Side-chain choices for a minibinder against a Marivirga ECF sigma-24 subunit

The binder covers a mostly helical surface on the ECF-subfamily sigma-24 subunit of Marivirga RNA polymerase. Its first two helices lie against the target's N-terminal region, while its second and third reach the C-terminal helices and a loop between them. The binder has 63 residues. Every structure and binding outcome here is computed, and none is measured.

Target sequence: MKQKLIQQFYQDYQEKLIKFAFALMRSQENAEEAVHNVFRRLWASDKLSEIEKPYPYLIQCTKFEAYAILAQEKKQKEVNLQFLKSEAEEKRLVETNENRLIQLRTAIDSLPPKCKKIMRLKVDDGLTHREISDYLKLSKKTVENQVTIAIKKIKKYLSDH

Starting binder: SEEEVVKQITEVIENSGLDPEELMSILEEIIEDLIENSGEEFSEEEVRRIHQQGFRAFLIYFL

A model of the two together, with the target as the first chain:
Amino acid sequence: MKQKLIQQFYQDYQEKLIKFAFALMRSQENAEEAVHNVFRRLWASDKLSEIEKPYPYLIQCTKFEAYAILAQEKKQKEVNLQFLKSEAEEKRLVETNENRLIQLRTAIDSLPPKCKKIMRLKVDDGLTHREISDYLKLSKKTVENQVTIAIKKIKKYLSDH
Amino acid sequence: SEEEVVKQITEVIENSGLDPEELMSILEEIIEDLIENSGEEFSEEEVRRIHQQGFRAFLIYFL
Repeated sequence: MKQKLIQQFYQDYQEKLIKFAFALMRSQENAEEAVHNVFRRLWASDKLSEIEKPYPYLIQCTKFEAYAILAQEKKQKEVNLQFLKSEAEEKRLVETNENRLIQLRTAIDSLPPKCKKIMRLKVDDGLTHREISDYLKLSKKTVENQVTIAIKKIKKYLSDH
Repeated sequence: SEEEVVKQITEVIENSGLDPEELMSILEEIIEDLIENSGEEFSEEEVRRIHQQGFRAFLIYFL
């Protein structure tokens, strides 16, 4: 019965999903609503046993519900513009480590030519996978695969140094 | 602001709970959605810098 599986997903993932939704939405109430909507839809679904990777699936569901709520609020905010000032300021600044970025650039320079070229376009020039696909005349999937390969090689490089 | 969007991207990266490959597969969509939902209009150069900083933040966090 799917009740036990849904209860297990709720116990395992609810807190993480709410944190993710909060990062997207900047509102605890909205984040909780988005996640509750996810689980409400899961009750209506008959695909639960077919989910190979539950957490990535739930993250996508949460993203969808969050964006639906944000779209509704954007319409209301356009009517009510004067009250944008008091956003909660969370001092969770992770300062960019200049030394870390230098290490990453060194690791990128050690990559095979195709991986290196794609990673330089992303890191130095800020191109998306679609833009790189158009520029190099490669499929978007090929670009995505090269980025995945590059990440694994960089991880190994940094682990060895 | 550009900086606020990058800060938000960093928070998403830290709180997604996905492994790097899973997050990378949706990261650009998330960045584009955060830009759209910021309520600001960014130049093409500003959007490119936001993507650049978001990807750098991803690498720094996971690697």

Mutations are always in the binder. Each variant is built on and compared with the reference, the best design so far, which is initially the starting binder.

K7→R/E22→Q/L63→Q is predicted to be neutral, so the reference stays. R7 makes no lasting contact, and Q22 rests on target P56 as the glutamate did. At the binder's C-terminus, Q63 gives up leucine's packing on target L104, I154 and K155, but meets target L158 and hydrogen-bonds to target Q103, perhaps an even trade.

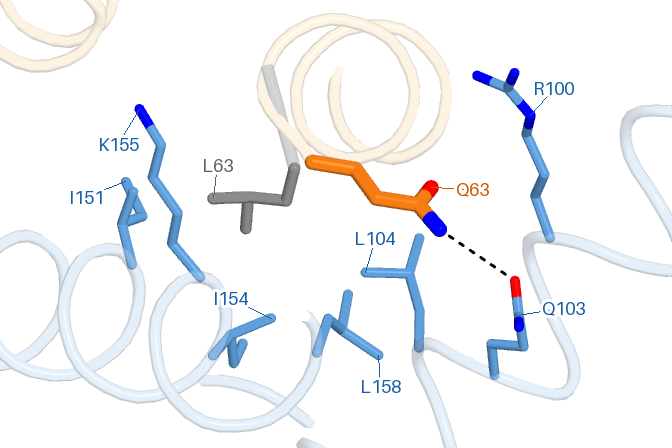
L63→Q near target R100, Q103, L104 and I154, with the old side chain gray, the new one orange and target residues blue. Only one of the repeated predictions is pictured each time, with dashes for its possible hydrogen bonds; the description keeps to bonds found in a majority of the models.

K7→F/L18→H/E21→A/E28→M comes out far behind in the prediction, with no reliable placement on the target. Binder L18 had packed on target Y55, P56 and I59, and binder E28 had formed a salt bridge with target K122. Histidine is more polar than leucine and methionine is uncharged, so either could be responsible.

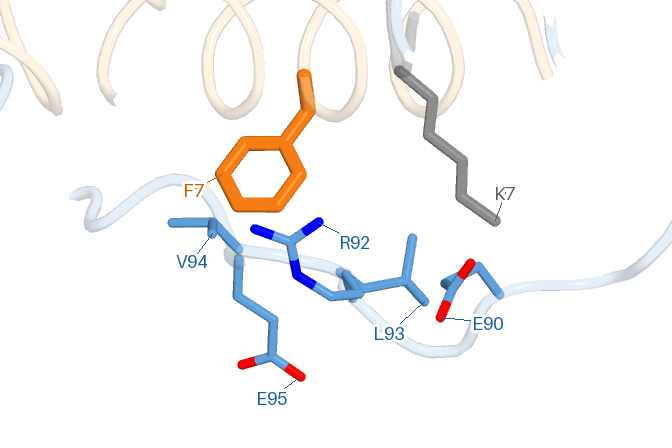
K7→F laid onto the earlier design's pose, near target E90, L93 and V94.

Q8→F/E29→D/R48→E/F58→L is predicted to be strongly deleterious, and its binding mode is uncertain. Phenylalanine cannot reproduce the hydrogen bonds from binder Q8 to the backbone of target A23 and L24. R48→E also puts an acid where the helix 3 arginine paired with target E131, which may cause repulsion.

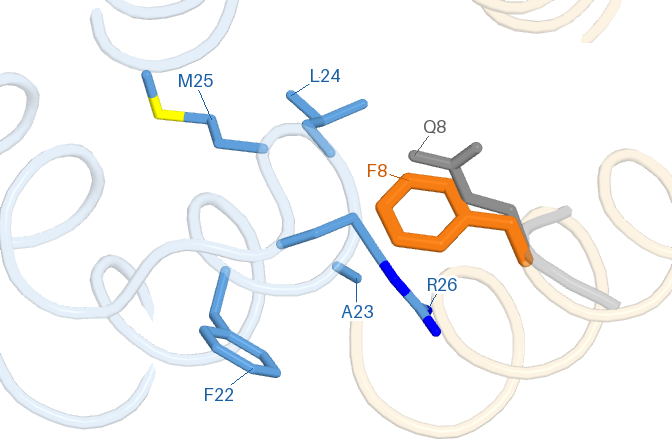
Q8→F laid onto the earlier design's pose, beside target A23, L24 and R26.

With I30→W/D33→V/Q52→I, the modelled interaction gets weaker and the binder shifts. W30 loses isoleucine's packing on target F20 and K63, and V33 loses the hydrogen bond to target Y67. I52 stays near target D124 but cannot hydrogen-bond to the backbone there as glutamine did.

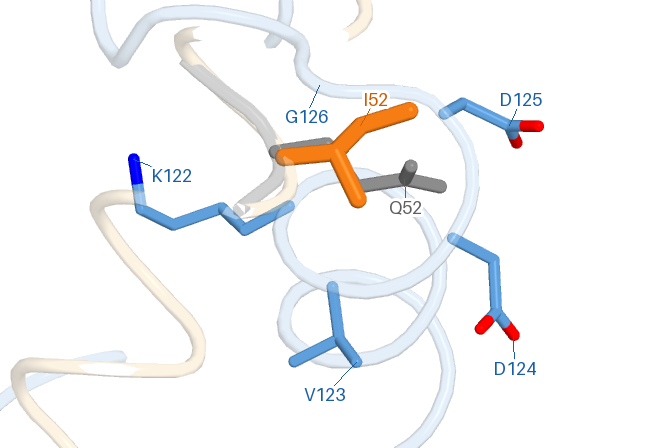
Q52→I near target V123, D124 and G126, with the old binder laid onto the new pose.

Q8→M/E22→K/E36→K/F55→Y is expected to be a much weaker binder. The pose moves, M8 lacks the backbone hydrogen bonds, and neither new lysine finds a steady partner. Binder Y55 keeps target K122 but leaves target M119 and V123, a greasy patch that may not suit a hydroxyl.

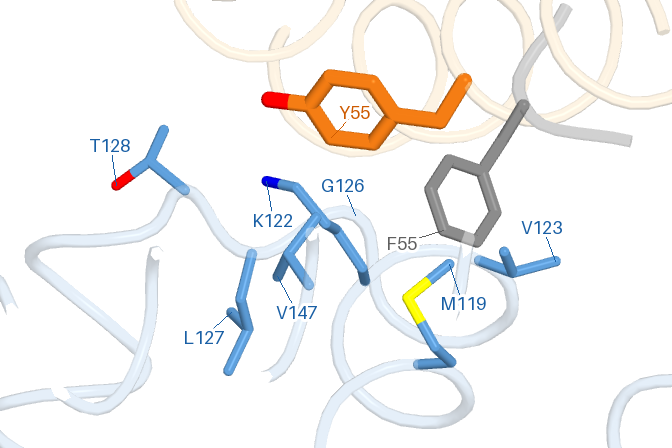
F55→Y among target M119, K122, V123 and G126.

Q8→H/E14→S/F58→R is predicted to bind far worse, without a convincing pose. Binder E14 had no regular partner, so the likelier causes are the altered hydrogen-bonding geometry at position 8 and a charge replacing the ring that lay on target I151.

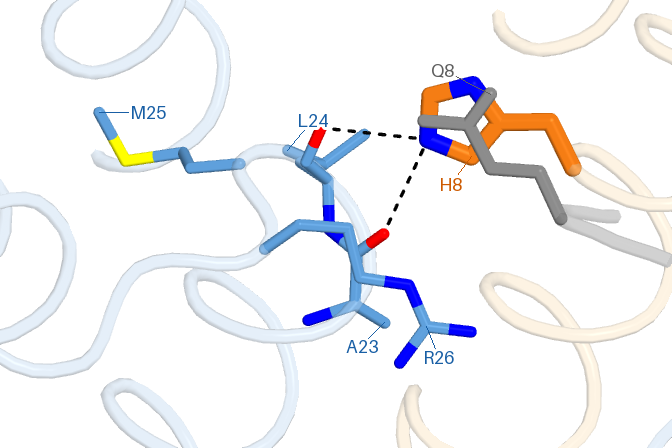
Q8→H beside target A23, L24 and R26.

For Q8→I/S16→M/E28→Y, the prediction is strongly deleterious, and no dependable complex emerges. Binder S16 had sat against target F20, where methionine needs more room. The other mutations remove the helix 1 amide and the acid facing target K122.

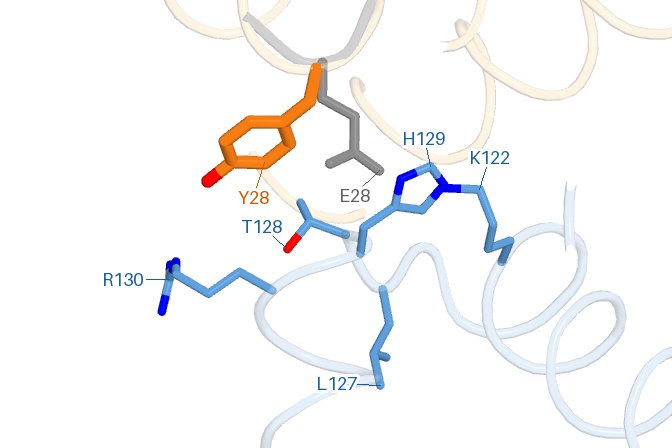
E28→Y laid onto the earlier design's pose, near target K122, T128 and H129.

M24→V/E28→T falls far behind in the prediction and has no well-defined pose. In helix 2, M24 had reached target H129 and V147, while E28 engaged target K122 and the backbone of target H129. Short, beta-branched replacements may fail to reach these partners, and they also favor helices less.

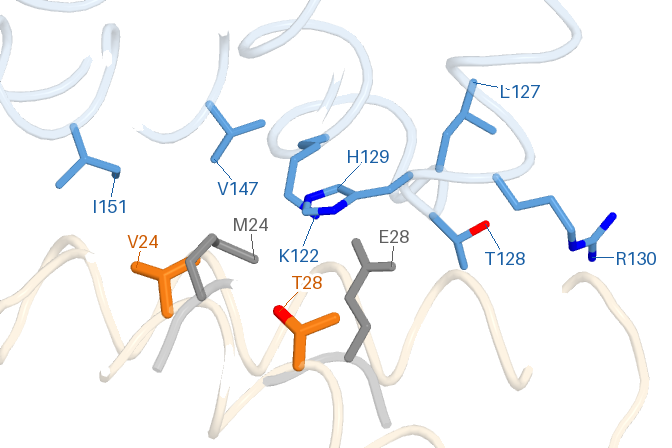
E28→T and M24→V near target K122, H129 and V147.

N15→E/G17→Y/R56→E makes the modelled interaction much weaker. Binder E56 forms a salt bridge with target R105, replacing a like-charge pairing, but loses arginine's hydrogen bond to the backbone of target V123. Binder E15 and Y17 touch target R26 and F22 in a shifted pose that sheds several earlier contacts. An attractive new charge pair can evidently accompany a poorer overall fit.

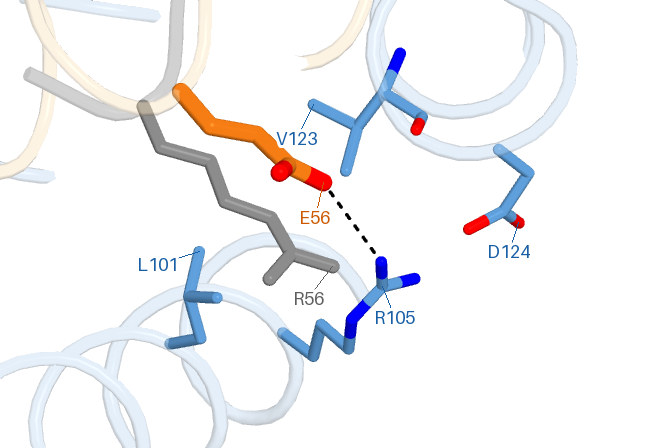
R56→E near target L101, R105 and V123.

Q8→R/M24→Q/E28→D/E29→D is predicted to be beneficial and becomes the reference. R8 preserves the hydrogen bonds to the backbone of target A23 and L24, despite the nearby positive charge of target R26. D28 keeps the salt bridge to target K122, though D29 only grazes target K63. Q24 still packs on target V147 and adds hydrogen bonds to target H129, T148 and the E144 backbone. That polar network is a plausible source of the gain, although Q24 is not tested alone.

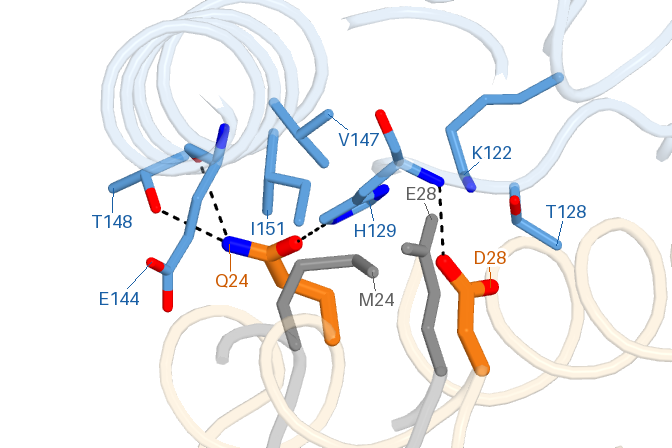
M24→Q and E28→D among target K122, H129, E144, V147 and T148.

K7→W/L18→A/E21→Q/G39→F is expected to be a far weaker binder, and its placement is unreliable. Alanine removes most of the side chain that covered target Y55, P56 and I59. Q21 cannot keep the salt bridge that binder E21 makes with target K155 in this reference.

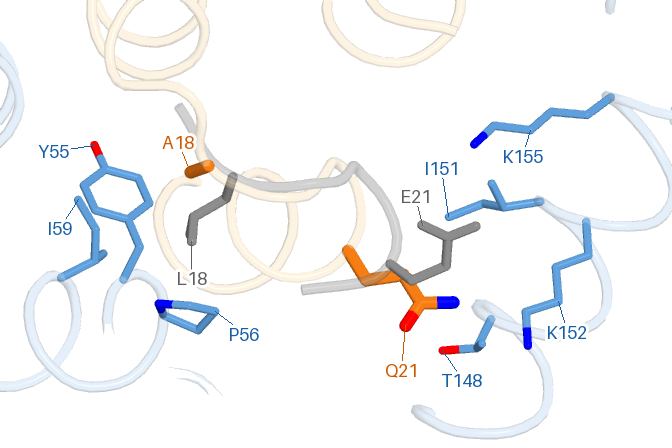
E21→Q and L18→A laid onto the earlier design's pose, near target Y55, P56, I59 and K155.

D28→L/Q52→T is predicted to bind much worse, with no trustworthy pose. Leucine cannot pair with the charge on target K122, and threonine may be too short to reach the backbone of target D124. Both mutations affect the grip on the same stretch of target.

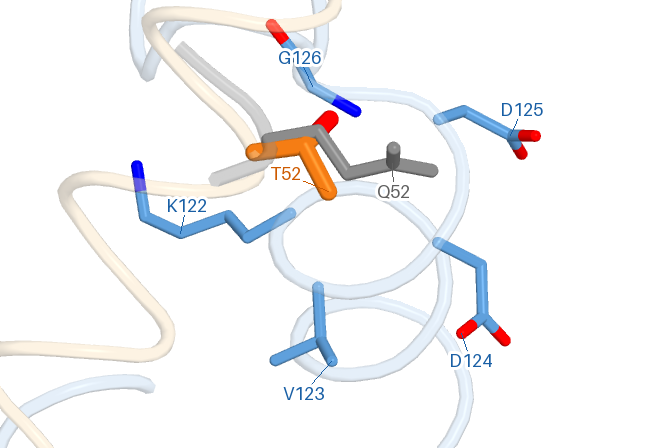
Q52→T beside target V123, D124 and G126.

E11→F/E22→Y comes out ahead in the prediction and is carried forward. Binder E11 had only brushed target A23 in the reference, whereas F11 lies against target F22, A23 and R26. Y22 gives up a salt bridge with target K53 but covers target I59 as well as P56. The rings probably bury more nonpolar surface than the glutamates did.

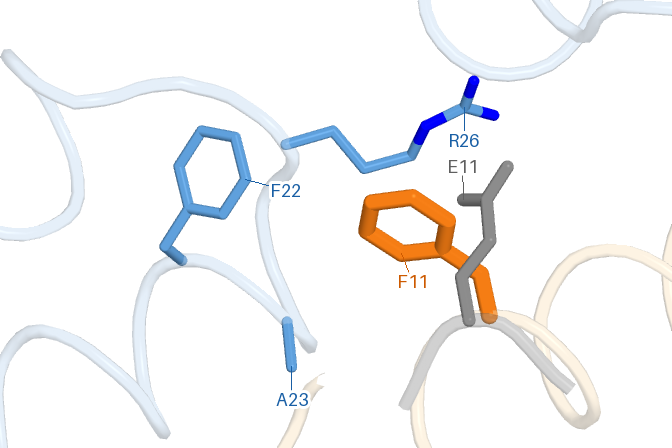
E11→F against target F22, A23 and R26.

With E4→P/T10→Q/N37→L, the modelled interaction gets stronger, and this variant takes over as the reference. P4 meets target L81 where glutamate had no steady contact, while Q10 only skims target L93. L37 retains asparagine's contacts with target Y67 and K74 and adds target L70. Extra hydrophobic packing may explain the gain, perhaps helped by binder D33 hydrogen-bonding to target Y67.

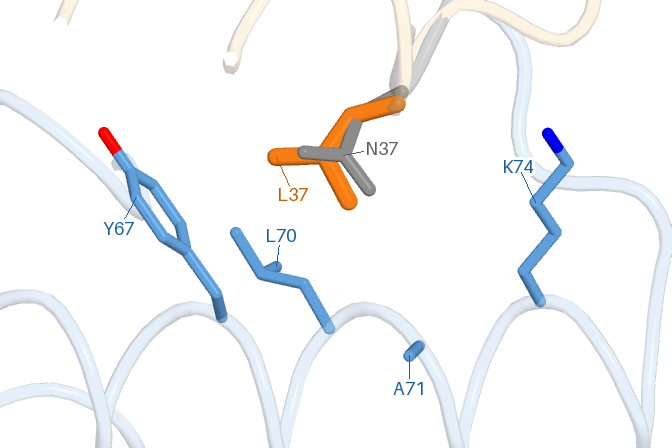
N37→L beside target Y67, L70 and K74.

E3→V/Y22→R/I60→A/L63→M is predicted to be deleterious. V3 picks up target E90 and V94, and M63 adds target I151 to leucine's partners. However, R22 loses target I59 and A60 loses target N97 and L101, which may outweigh those additions.

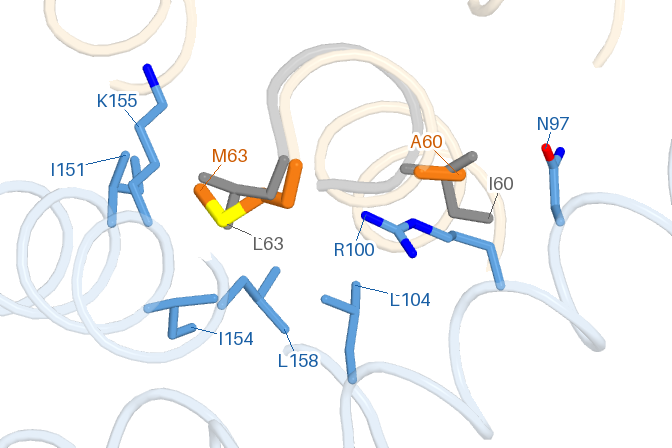
L63→M and I60→A near target N97, R100, L104 and I151.

P4→E/Y22→R/D28→E/R48→K comes out far behind in the prediction. E28 and K48 keep their salt bridges to target K122 and E131. Yet K48 stops packing on target D125 and G126, E4 leaves target L81, R22 leaves target I59, and binder Q24 loses part of its network. The contacts do not single out a cause for so large a drop.

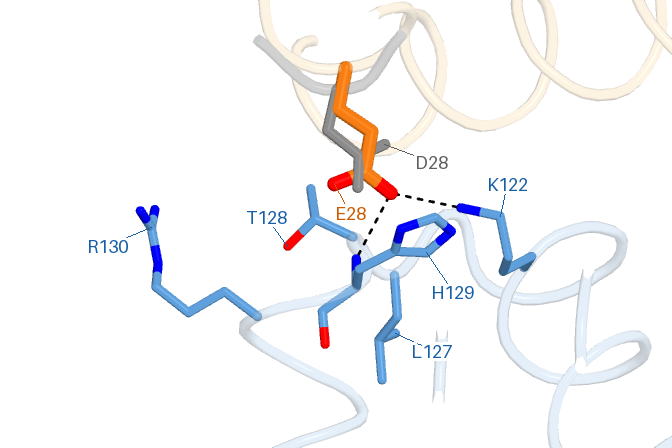
D28→E near target K122, T128 and H129.

G17→L/I26→V is predicted to bind worse. L17 gains packing on target K19, and V26 loses only a marginal contact with target I59, so the interface explains little. The binder's loop may need glycine's flexibility, or its core may need the larger isoleucine.

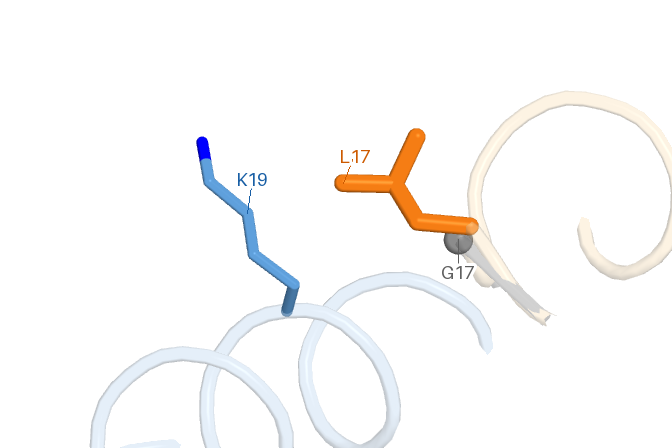
G17→L beside target K19.

The best design carries Q8→R/M24→Q/E28→D/E29→D, E11→F/E22→Y and E4→P/T10→Q/N37→L. It is predicted to bind far better than the start, with a confidently modelled interface.

Final binder: SEEPVVKRIQFVIENSGLDPEYLQSILDDIIEDLIELSGEEFSEEEVRRIHQQGFRAFLIYFL

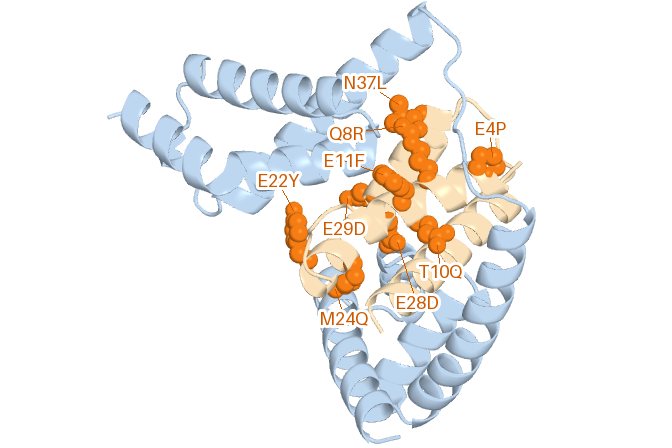
The final complex, with the target pale blue, the binder pale orange and side chains that differ from the start as orange spheres.

Since the mutations come in groups, the preferences at single positions are inferences. On the target's N-terminal side, the predictions favor nonpolar coverage: binder F11 on target F22 and A23, binder L18 and Y22 around target Y55, P56 and I59, binder I30 on target F20, and binder L37 on target Y67 and L70. They also favor a long hydrogen-bond donor at binder position 8, glutamine or arginine, facing the backbone of target L24.

On the C-terminal side, the predictions favor glutamine at binder 24 for target H129 and T148, an acid at 28 for target K122, arginine at 48 for target E131, and glutamine at 52 and arginine at 56 for the backbone around target V123. Binder F55, F58, L59 and I60 supply the hydrophobic face against target M119, V123, I151 and L101. The changes to avoid, going by the predictions, are removing the acid at 28, shrinking the hydrophobic side chains at 18 or 60, and replacing the donors at 8 or 52 with nonpolar residues.